# Editing a nanobody against a Paenibacillus BC1872 family protein

The target is a BC1872 family protein from an unclassified Paenibacillus.

Target sequence: MTREQIIDKWETLDPRARDAWVALAVFKWRIMGDQIFPPEGEQLRSSKVQYEDGRFSIILPNYTTDIAAAWTVVDESAKWGGMQIGCYGKPDARYYEVYTYTDTHPYSYPIDITKETAPEAIGLAAIIAKLSTAK

Starting nanobody, numbered sequentially along the chain: DVQLVESGGGLVQPGGSLRLSCAASGDFYLVIRMGWYRQAPGKQRELVATIDIAGRIDYADSVKGRFTISRDNAKNTVYLQMNSLRPEDTAVYYCNAIDFRGDGTAISYWGQGTLVTVSS

Predicted starting complex, target first:
Amino acid sequence: MTREQIIDKWETLDPRARDAWVALAVFKWRIMGDQIFPPEGEQLRSSKVQYEDGRFSIILPNYTTDIAAAWTVVDESAKWGGMQIGCYGKPDARYYEVYTYTDTHPYSYPIDITKETAPEAIGLAAIIAKLSTAK
Amino acid sequence: DVQLVESGGGLVQPGGSLRLSCAASGDFYLVIRMGWYRQAPGKQRELVATIDIAGRIDYADSVKGRFTISRDNAKNTVYLQMNSLRPEDTAVYYCNAIDFRGDGTAISYWGQGTLVTVSS
Repeated sequence: MTREQIIDKWETLDPRARDAWVALAVFKWRIMGDQIFPPEGEQLRSSKVQYEDGRFSIILPNYTTDIAAAWTVVDESAKWGGMQIGCYGKPDARYYEVYTYTDTHPYSYPIDITKETAPEAIGLAAIIAKLSTAK
Repeated sequence: DVQLVESGGGLVQPGGSLRLSCAASGDFYLVIRMGWYRQAPGKQRELVATIDIAGRIDYADSVKGRFTISRDNAKNTVYLQMNSLRPEDTAVYYCNAIDFRGDGTAISYWGQGTLVTVSS
């Protein structure tokens, strides 16, 4: 997908769909049947309940609305060069800017995302870093 | 109202090529994976190829190097380019889409299938 296609799709989604996209693109969540799952052997710190008797719900962190969950995306970004995060503007009109890079050429294809909240800027920038085509 | 519509099936000689298309229409939300499955007479439905929202592609071993899955990101459309077709590729080919709903569940949709016959 191009950067523009990713941004256009992102703007159509609610927060939980955006969270799923982060899980799939950034954290390599698996798709099994009609559900999504974390990578095998990984334990989540989500408040979701996972039943041991063969029933379970999808454990999906609030990556794009909760700063603690979003910070796990920032930590994961160390694998492709990290993120710079800035908070700007006035107290009643703040915005957040996230700089990062694509996985293959961190200094050749910079990513600059501005949003009204840090978790949203972090999530979108990470998806672009993982999925956008170099050209 | 949600539909998957396959097209491009037909009769082709061994060694020939076909391109299958699957158009998703209706109120899809976030399609996290699309793919192709096939079912030959008297056999179980088997995976042929999938492509997910992260761009990860998976092929059945029997089609690697001959079949190519691709996705038109603008239209929620998936394609299967089938080259070097063999009689054992004869089957009904089904499109599948997994749509992630805002409530944290994913819904699997299936097309009605398109027949591919490889025969001299």

All structures and effects described here are computed, and none is measured.

## Trial 1

The binder's Ile32 changes to Asn and Arg56 to Glu. Ile32, in CDR1, rests against the target's Leu24 and Ile31, while Arg56, in CDR2, hydrogen bonds to the backbone of target Trp29.

The pair is predicted to impair binding severely, and no reliable binding mode emerges. Either edit could be responsible: Asn brings a polar group to a hydrophobic patch, and Glu cannot donate a hydrogen bond as Arg does.

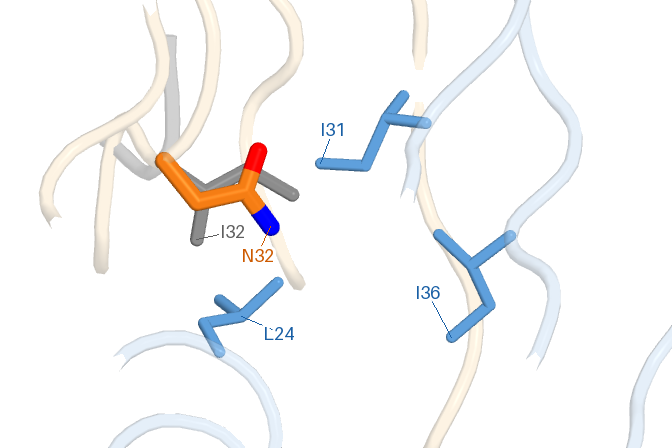
Ile32 to Asn near target Leu24, Ile31 and Ile36, with the old side chain gray, the new one orange and target residues blue. Here and below, any dashes link polar atoms that lie close in one sampled model; only those that persist from model to model count as bonds in the text.

## Trial 2

Tyr29 becomes Ile and Asp52 becomes Ile. In CDR1, Tyr29 lies against target Leu13, Asp14 and Ala17, hydrogen bonds to Asp14, and uses its backbone to bond with Lys9. Asp52, in CDR2, only grazes target Ile31.

Together they are predicted to impair binding. Ile29 keeps just the backbone bond. Ile52 settles against target Ile31 and binder Ala54 meets target Ala25, but binder Ile53 loses target Leu24. The new packing apparently fails to cover the losses.

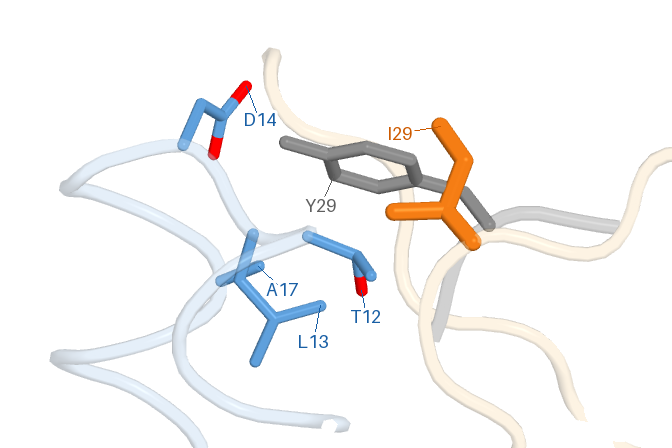
Tyr29 to Ile beside target Thr12, Leu13, Asp14 and Ala17.

## Trial 3

Asp52, at the edge of target Ile31, changes to Gly on its own.

This edit is predicted to impair binding greatly, leaving the binder's placement uncertain. So faint a contact does not explain the result. Asp52 may help shape CDR2, which flexible glycine could loosen.

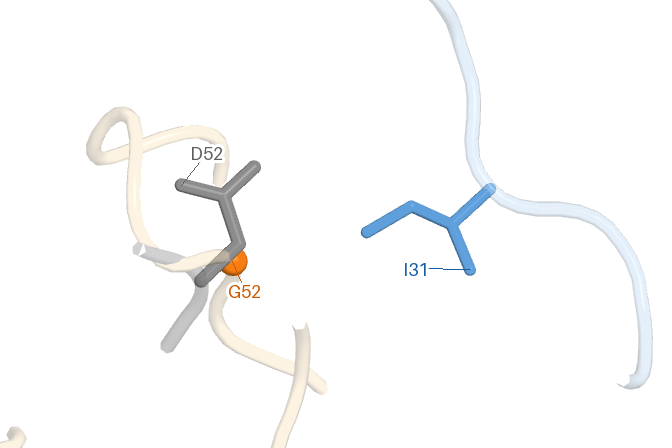
Asp52 to Gly next to target Ile31.

## Trial 4

The edits are Ala54 to Pro in CDR2 and Gly104 to Phe in CDR3. Ala54 brushes target Leu24, Ala25 and Leu131, and Gly104 has no consistent partner.

The combination is predicted to impair binding and yields no dependable structure of the complex. Proline may strain its loop, or the Phe ring may be hard to accommodate.

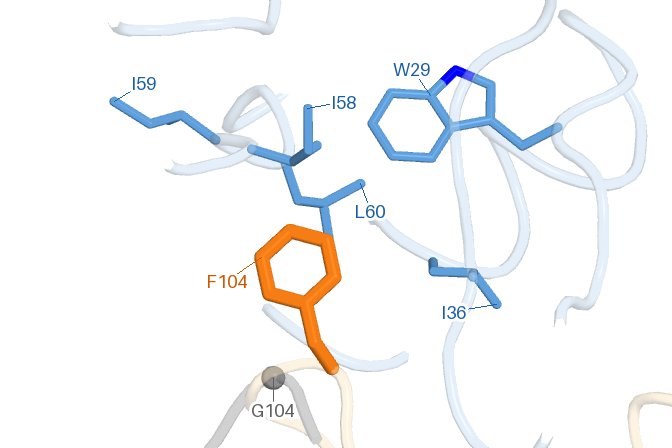
Gly104 to Phe near target Trp29, Ile36, Ile58, Ile59 and Leu60.

## Trial 5

Leu30 changes to Tyr and Gly102 to Arg. Leu30, in CDR1, sits on the target's helical Leu13 and Ala17, while Gly102, in CDR3, skims target Asp14 and Arg16.

These edits are predicted to impair binding sharply, and the binder finds no convincing position. Both add bulk, so crowding is plausible. Arg102 might also be repelled by target Arg16.

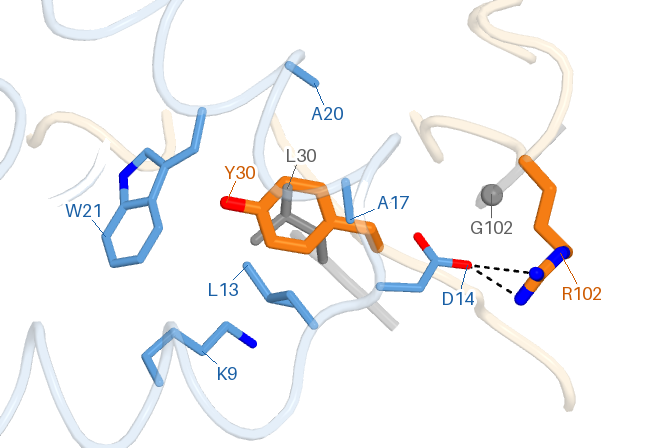
Leu30 to Tyr and Gly102 to Arg, with target Lys9, Leu13, Asp14, Ala17, Ala20 and Trp21.

## Trial 6

Ala54 and Phe100 both become Gly. Ala54 has only light contacts, whereas the CDR3 ring of Phe100 covers target Ala17, Ala20 and Ile36.

The double edit is predicted to impair binding heavily, with no trustworthy arrangement of the two proteins. Removing the ring probably uncovers hydrophobic surface, although added flexibility in either loop could contribute.

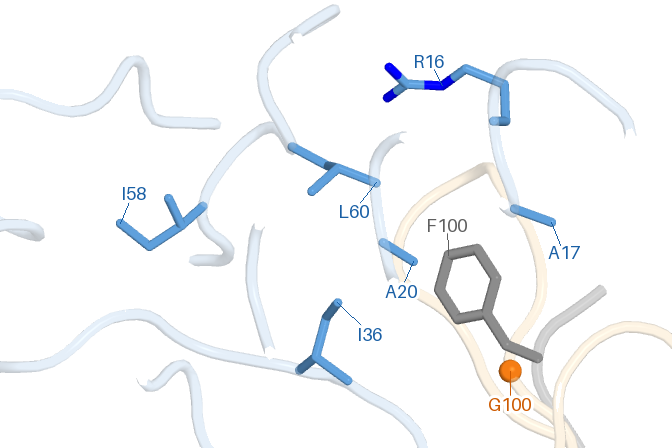
Phe100 to Gly amid target Arg16, Ala17, Ala20, Ile36, Ile58 and Leu60.

## Trial 7

Tyr29 changes to Leu and Ile53 to Tyr. Tyr29 spans target Leu13, Asp14 and Ala17, and Ile53, in CDR2, nestles against target Trp21 and Leu24.

By a wide margin, the pair is predicted to impair binding, and how it would dock is unclear. Leu cannot make the tyrosine's side-chain hydrogen bonds, and Tyr53 may be too large for its site. The parent sequence is still the starting design.

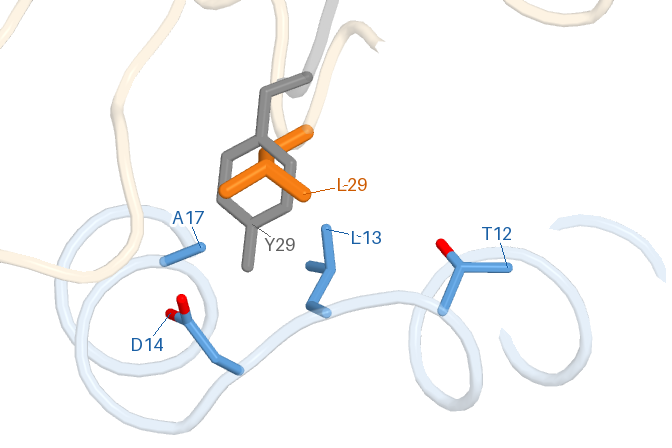
Tyr29 to Leu alongside target Thr12, Leu13, Asp14 and Ala17.

## Trial 8

Tyr29 becomes Ser, and Ile98 in CDR3 becomes Lys. Tyr29 contacts target Lys9, Leu13, Asp14 and Ala17, while Ile98 just reaches target Ile31 and Gly33.

This combination is predicted to improve binding and becomes the parent sequence. Ser29 retains only the backbone bond to Lys9, so the tyrosine ring is evidently dispensable. Lys98 hydrogen bonds to the backbone of target Gly33 and forms a salt bridge with Asp34, while binder Arg33 loses its bond to the backbone of target Ile31. Small polar residues and lysines both suit exposed edges, and either edit might supply the gain.

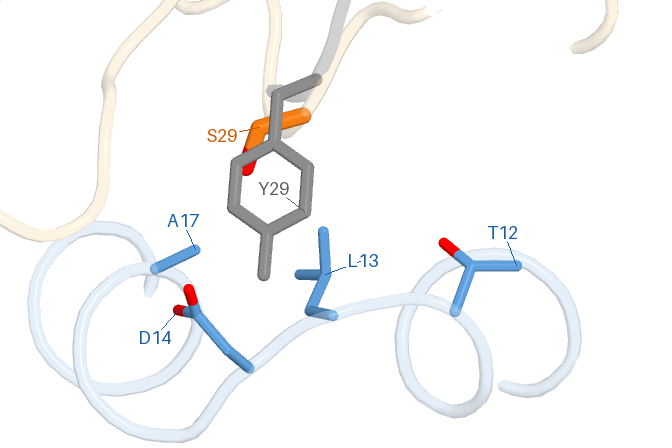
Tyr29 to Ser beside target Thr12, Leu13, Asp14 and Ala17.

## Trial 9

Lys98, which bonds to target Gly33 and Asp34, changes to Glu.

The charge reversal is predicted to leave binding about the same, and Lys98 stays. Glu98 makes only glancing contact with target Ile31 and Gly33. The salt bridge thus seems to be worth little, perhaps because water competes for it. This hints that Ser29 matters more in the previous gain.

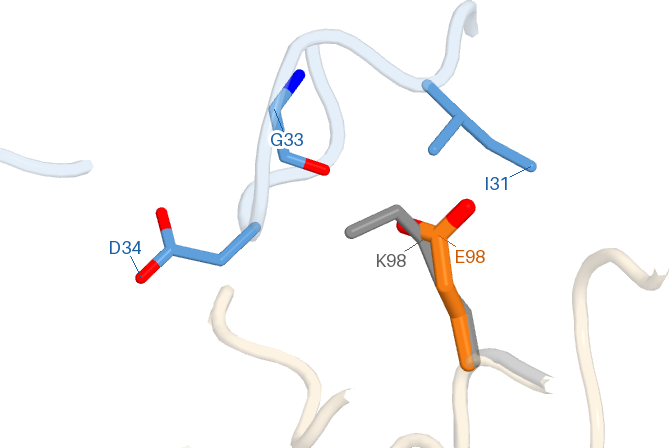
Lys98 to Glu near target Ile31, Gly33 and Asp34.

## Trial 10

Leu30 changes to Ile and Ile32 to Leu. In the parent sequence, Leu30 touches target Leu13, Ala17 and Trp21, and Ile32 touches target Leu24 and Ile31.

The swap is predicted to impair binding drastically, with no credible docking. Both side chains keep their size and hydrophobicity but branch at a different carbon, suggesting that exact shape matters in at least one position.

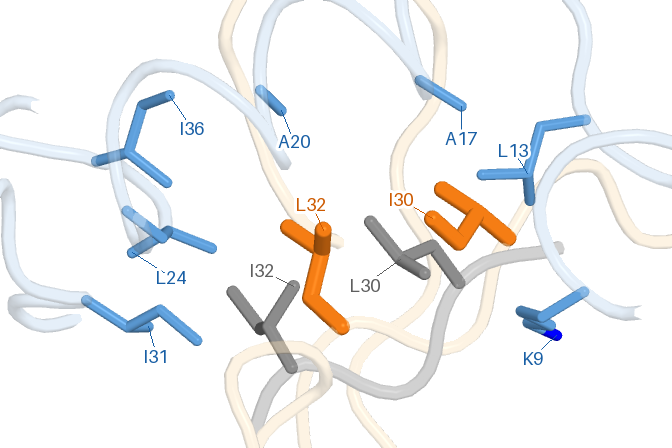
Leu30 to Ile and Ile32 to Leu, with target Lys9, Leu13, Ala17, Ala20, Leu24, Ile31 and Ile36.

## Trial 11

Ser29, whose backbone bonds to target Lys9, changes to Ile.

Alone, this edit is predicted to impair binding. Ile29 preserves that bond and adds no packing, so the contacts do not explain the drop. A hydrophobic side chain with no partner may be a liability, consistent with Ile and Leu here in trials 2 and 7.

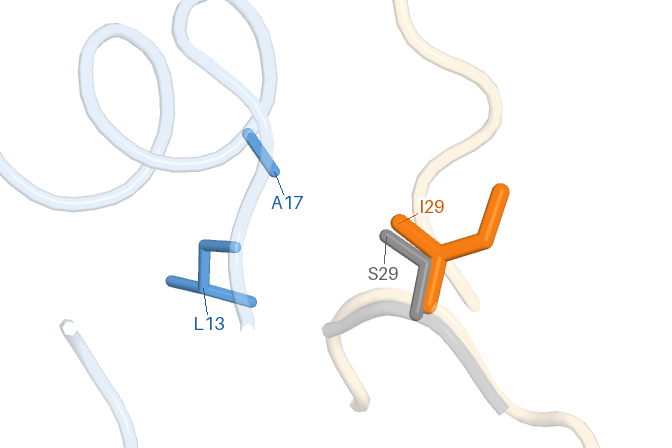
Ser29 to Ile near target Leu13 and Ala17.

## Trial 12

Gly104 becomes Lys. In the parent sequence, this glycine lightly touches target Asp34 and Gln35.

The edit is predicted to improve binding and is carried forward. Lys104 pairs its backbone with that of target Ile36, lies along Ile36, Ile58 and Ile59, and hydrogen bonds to the backbone of Ile58. Binder Phe100 gives up its contact with Ile36. The lysine's hydrocarbon stem probably covers hydrophobic surface that glycine cannot, and may fit more easily than the rigid Phe of trial 4.

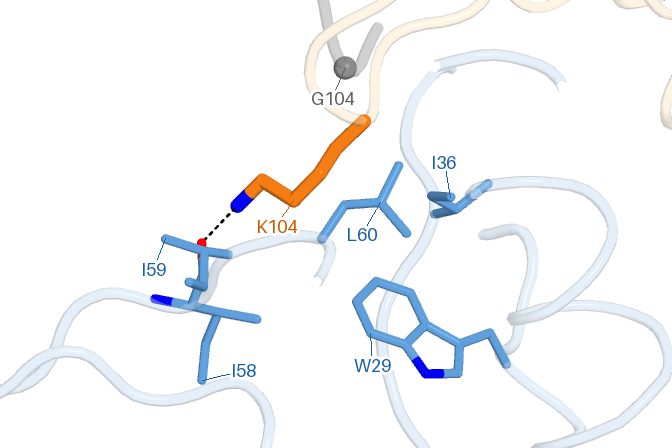
Gly104 to Lys against target Trp29, Ile36, Ile58, Ile59 and Leu60.

## Trial 13

Arg33 in CDR1 changes to Ile, and Ser108 in CDR3 to Arg. Arg33 leans on target Ile31, and Ser108 is marginally in contact with target Asp34.

The two edits are predicted to impair binding. Yet Ile33 still meets Ile31, and Arg108 forms a salt bridge with Asp34. Binder Phe100 also regains target Ile36, Asp103 pairs with target Arg16, and Thr105 touches target Gln35. These added contacts leave the decline unexplained.

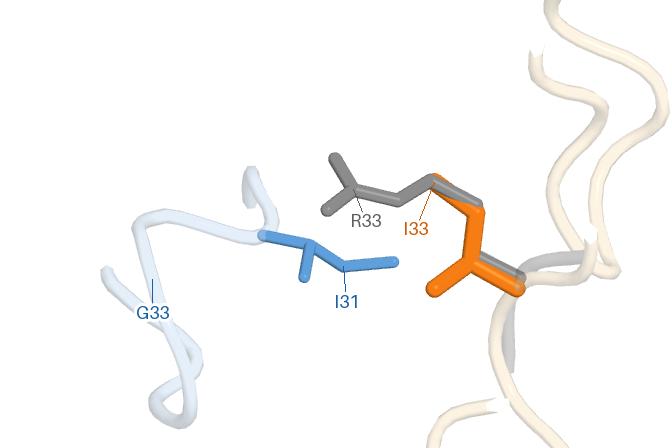
Arg33 to Ile next to target Ile31 and Gly33.

## Trial 14

Arg33 becomes Leu and Lys104 becomes Val. Arg33 rests on target Ile31, while Lys104 engages target Ile36, Ile58 and Ile59.

Jointly they are predicted to improve binding, giving a new parent sequence. Leu33 keeps the Ile31 contact. Val104 holds the backbone pairing with Ile36 and fits against Ile36, Ile58 and Leu60, though the bond to Ile58 is gone. Binder Lys98 now also presses against target Gly33. Both edits replace a charge beside hydrophobic surface, which may make burial easier, but their shares cannot be separated.

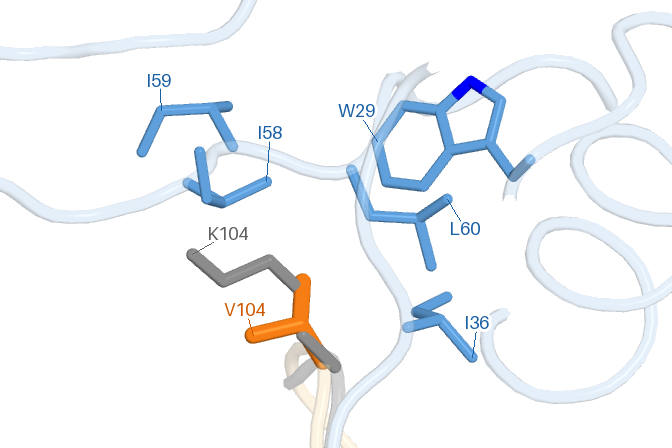
Lys104 to Val among target Trp29, Ile36, Ile58, Ile59 and Leu60.

## Trial 15

Arg56 changes to Gly and Ala106 to Val. Arg56 now hydrogen bonds to the backbones of target Leu24 and Trp29 and lies against Lys28. Ala106, in CDR3, pairs backbones with target Asp34.

The pair is predicted to impair binding substantially, and the binder shifts. Gly56 has no stable contact, and Val106 touches Asp34 without the backbone bond. Binder Leu30 moves from target Leu13 and Ala17 to Met1 and Gln5, Ser29 loses target Lys9, and Asp99 forms a salt bridge with that lysine instead. Losing either anchor could plausibly cause the slide.

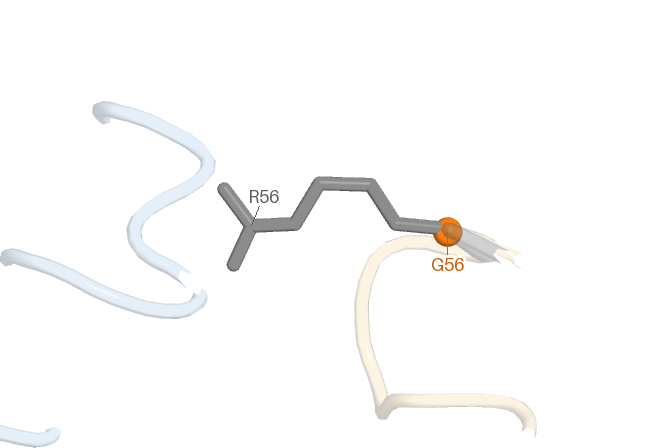
Arg56 to Gly, with the old binder overlaid on the new pose and no target residue close enough to draw.

## The best design

The best design comes from trial 14 and carries Tyr29 to Ser, Arg33 to Leu, Ile98 to Lys and Gly104 to Val. It is predicted to bind far better than the start, with a confidently modelled interface.

Final sequence: DVQLVESGGGLVQPGGSLRLSCAASGDFSLVILMGWYRQAPGKQRELVATIDIAGRIDYADSVKGRFTISRDNAKNTVYLQMNSLRPEDTAVYYCNAKDFRGDVTAISYWGQGTLVTVSS

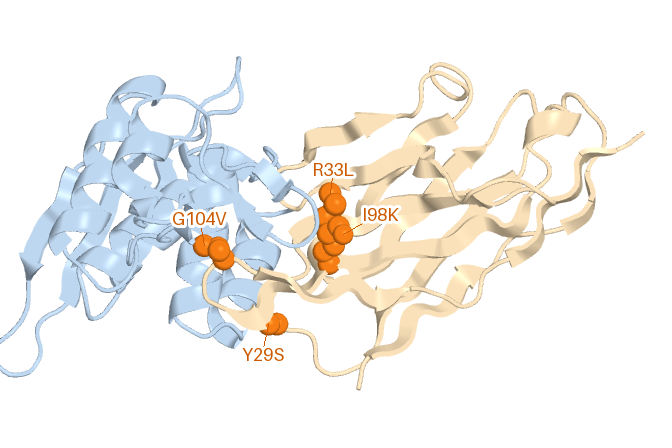
The final complex, with the target pale blue, the binder pale orange and changed side chains as orange spheres.

## What this target wants

The predictions favor a closely fitted hydrophobic core. Binder Leu30, Ile53 and Phe100 cover the target's helical face from Leu13 to Leu24, while Ile32 and Leu33 meet target Ile31. Position 104 benefits from a side chain, Val in the best design, that reaches target Ile36 and Ile58 while its backbone pairs with Ile36.

Around that core, they favor small, polar Ser29 near target Lys9, Asp at 52, the hydrogen bond donor Arg56 facing the target's backbone, and Ala106 paired with target Asp34. Position 98 tolerates either charge.

The single edits argue against Ile at 29 and Gly at 52. Paired edits suggest caution about reshaping 30 and 32, enlarging 53, or stripping the side chains from 56 and 100. Extra salt bridges to target Asp34 do not reliably raise predicted affinity.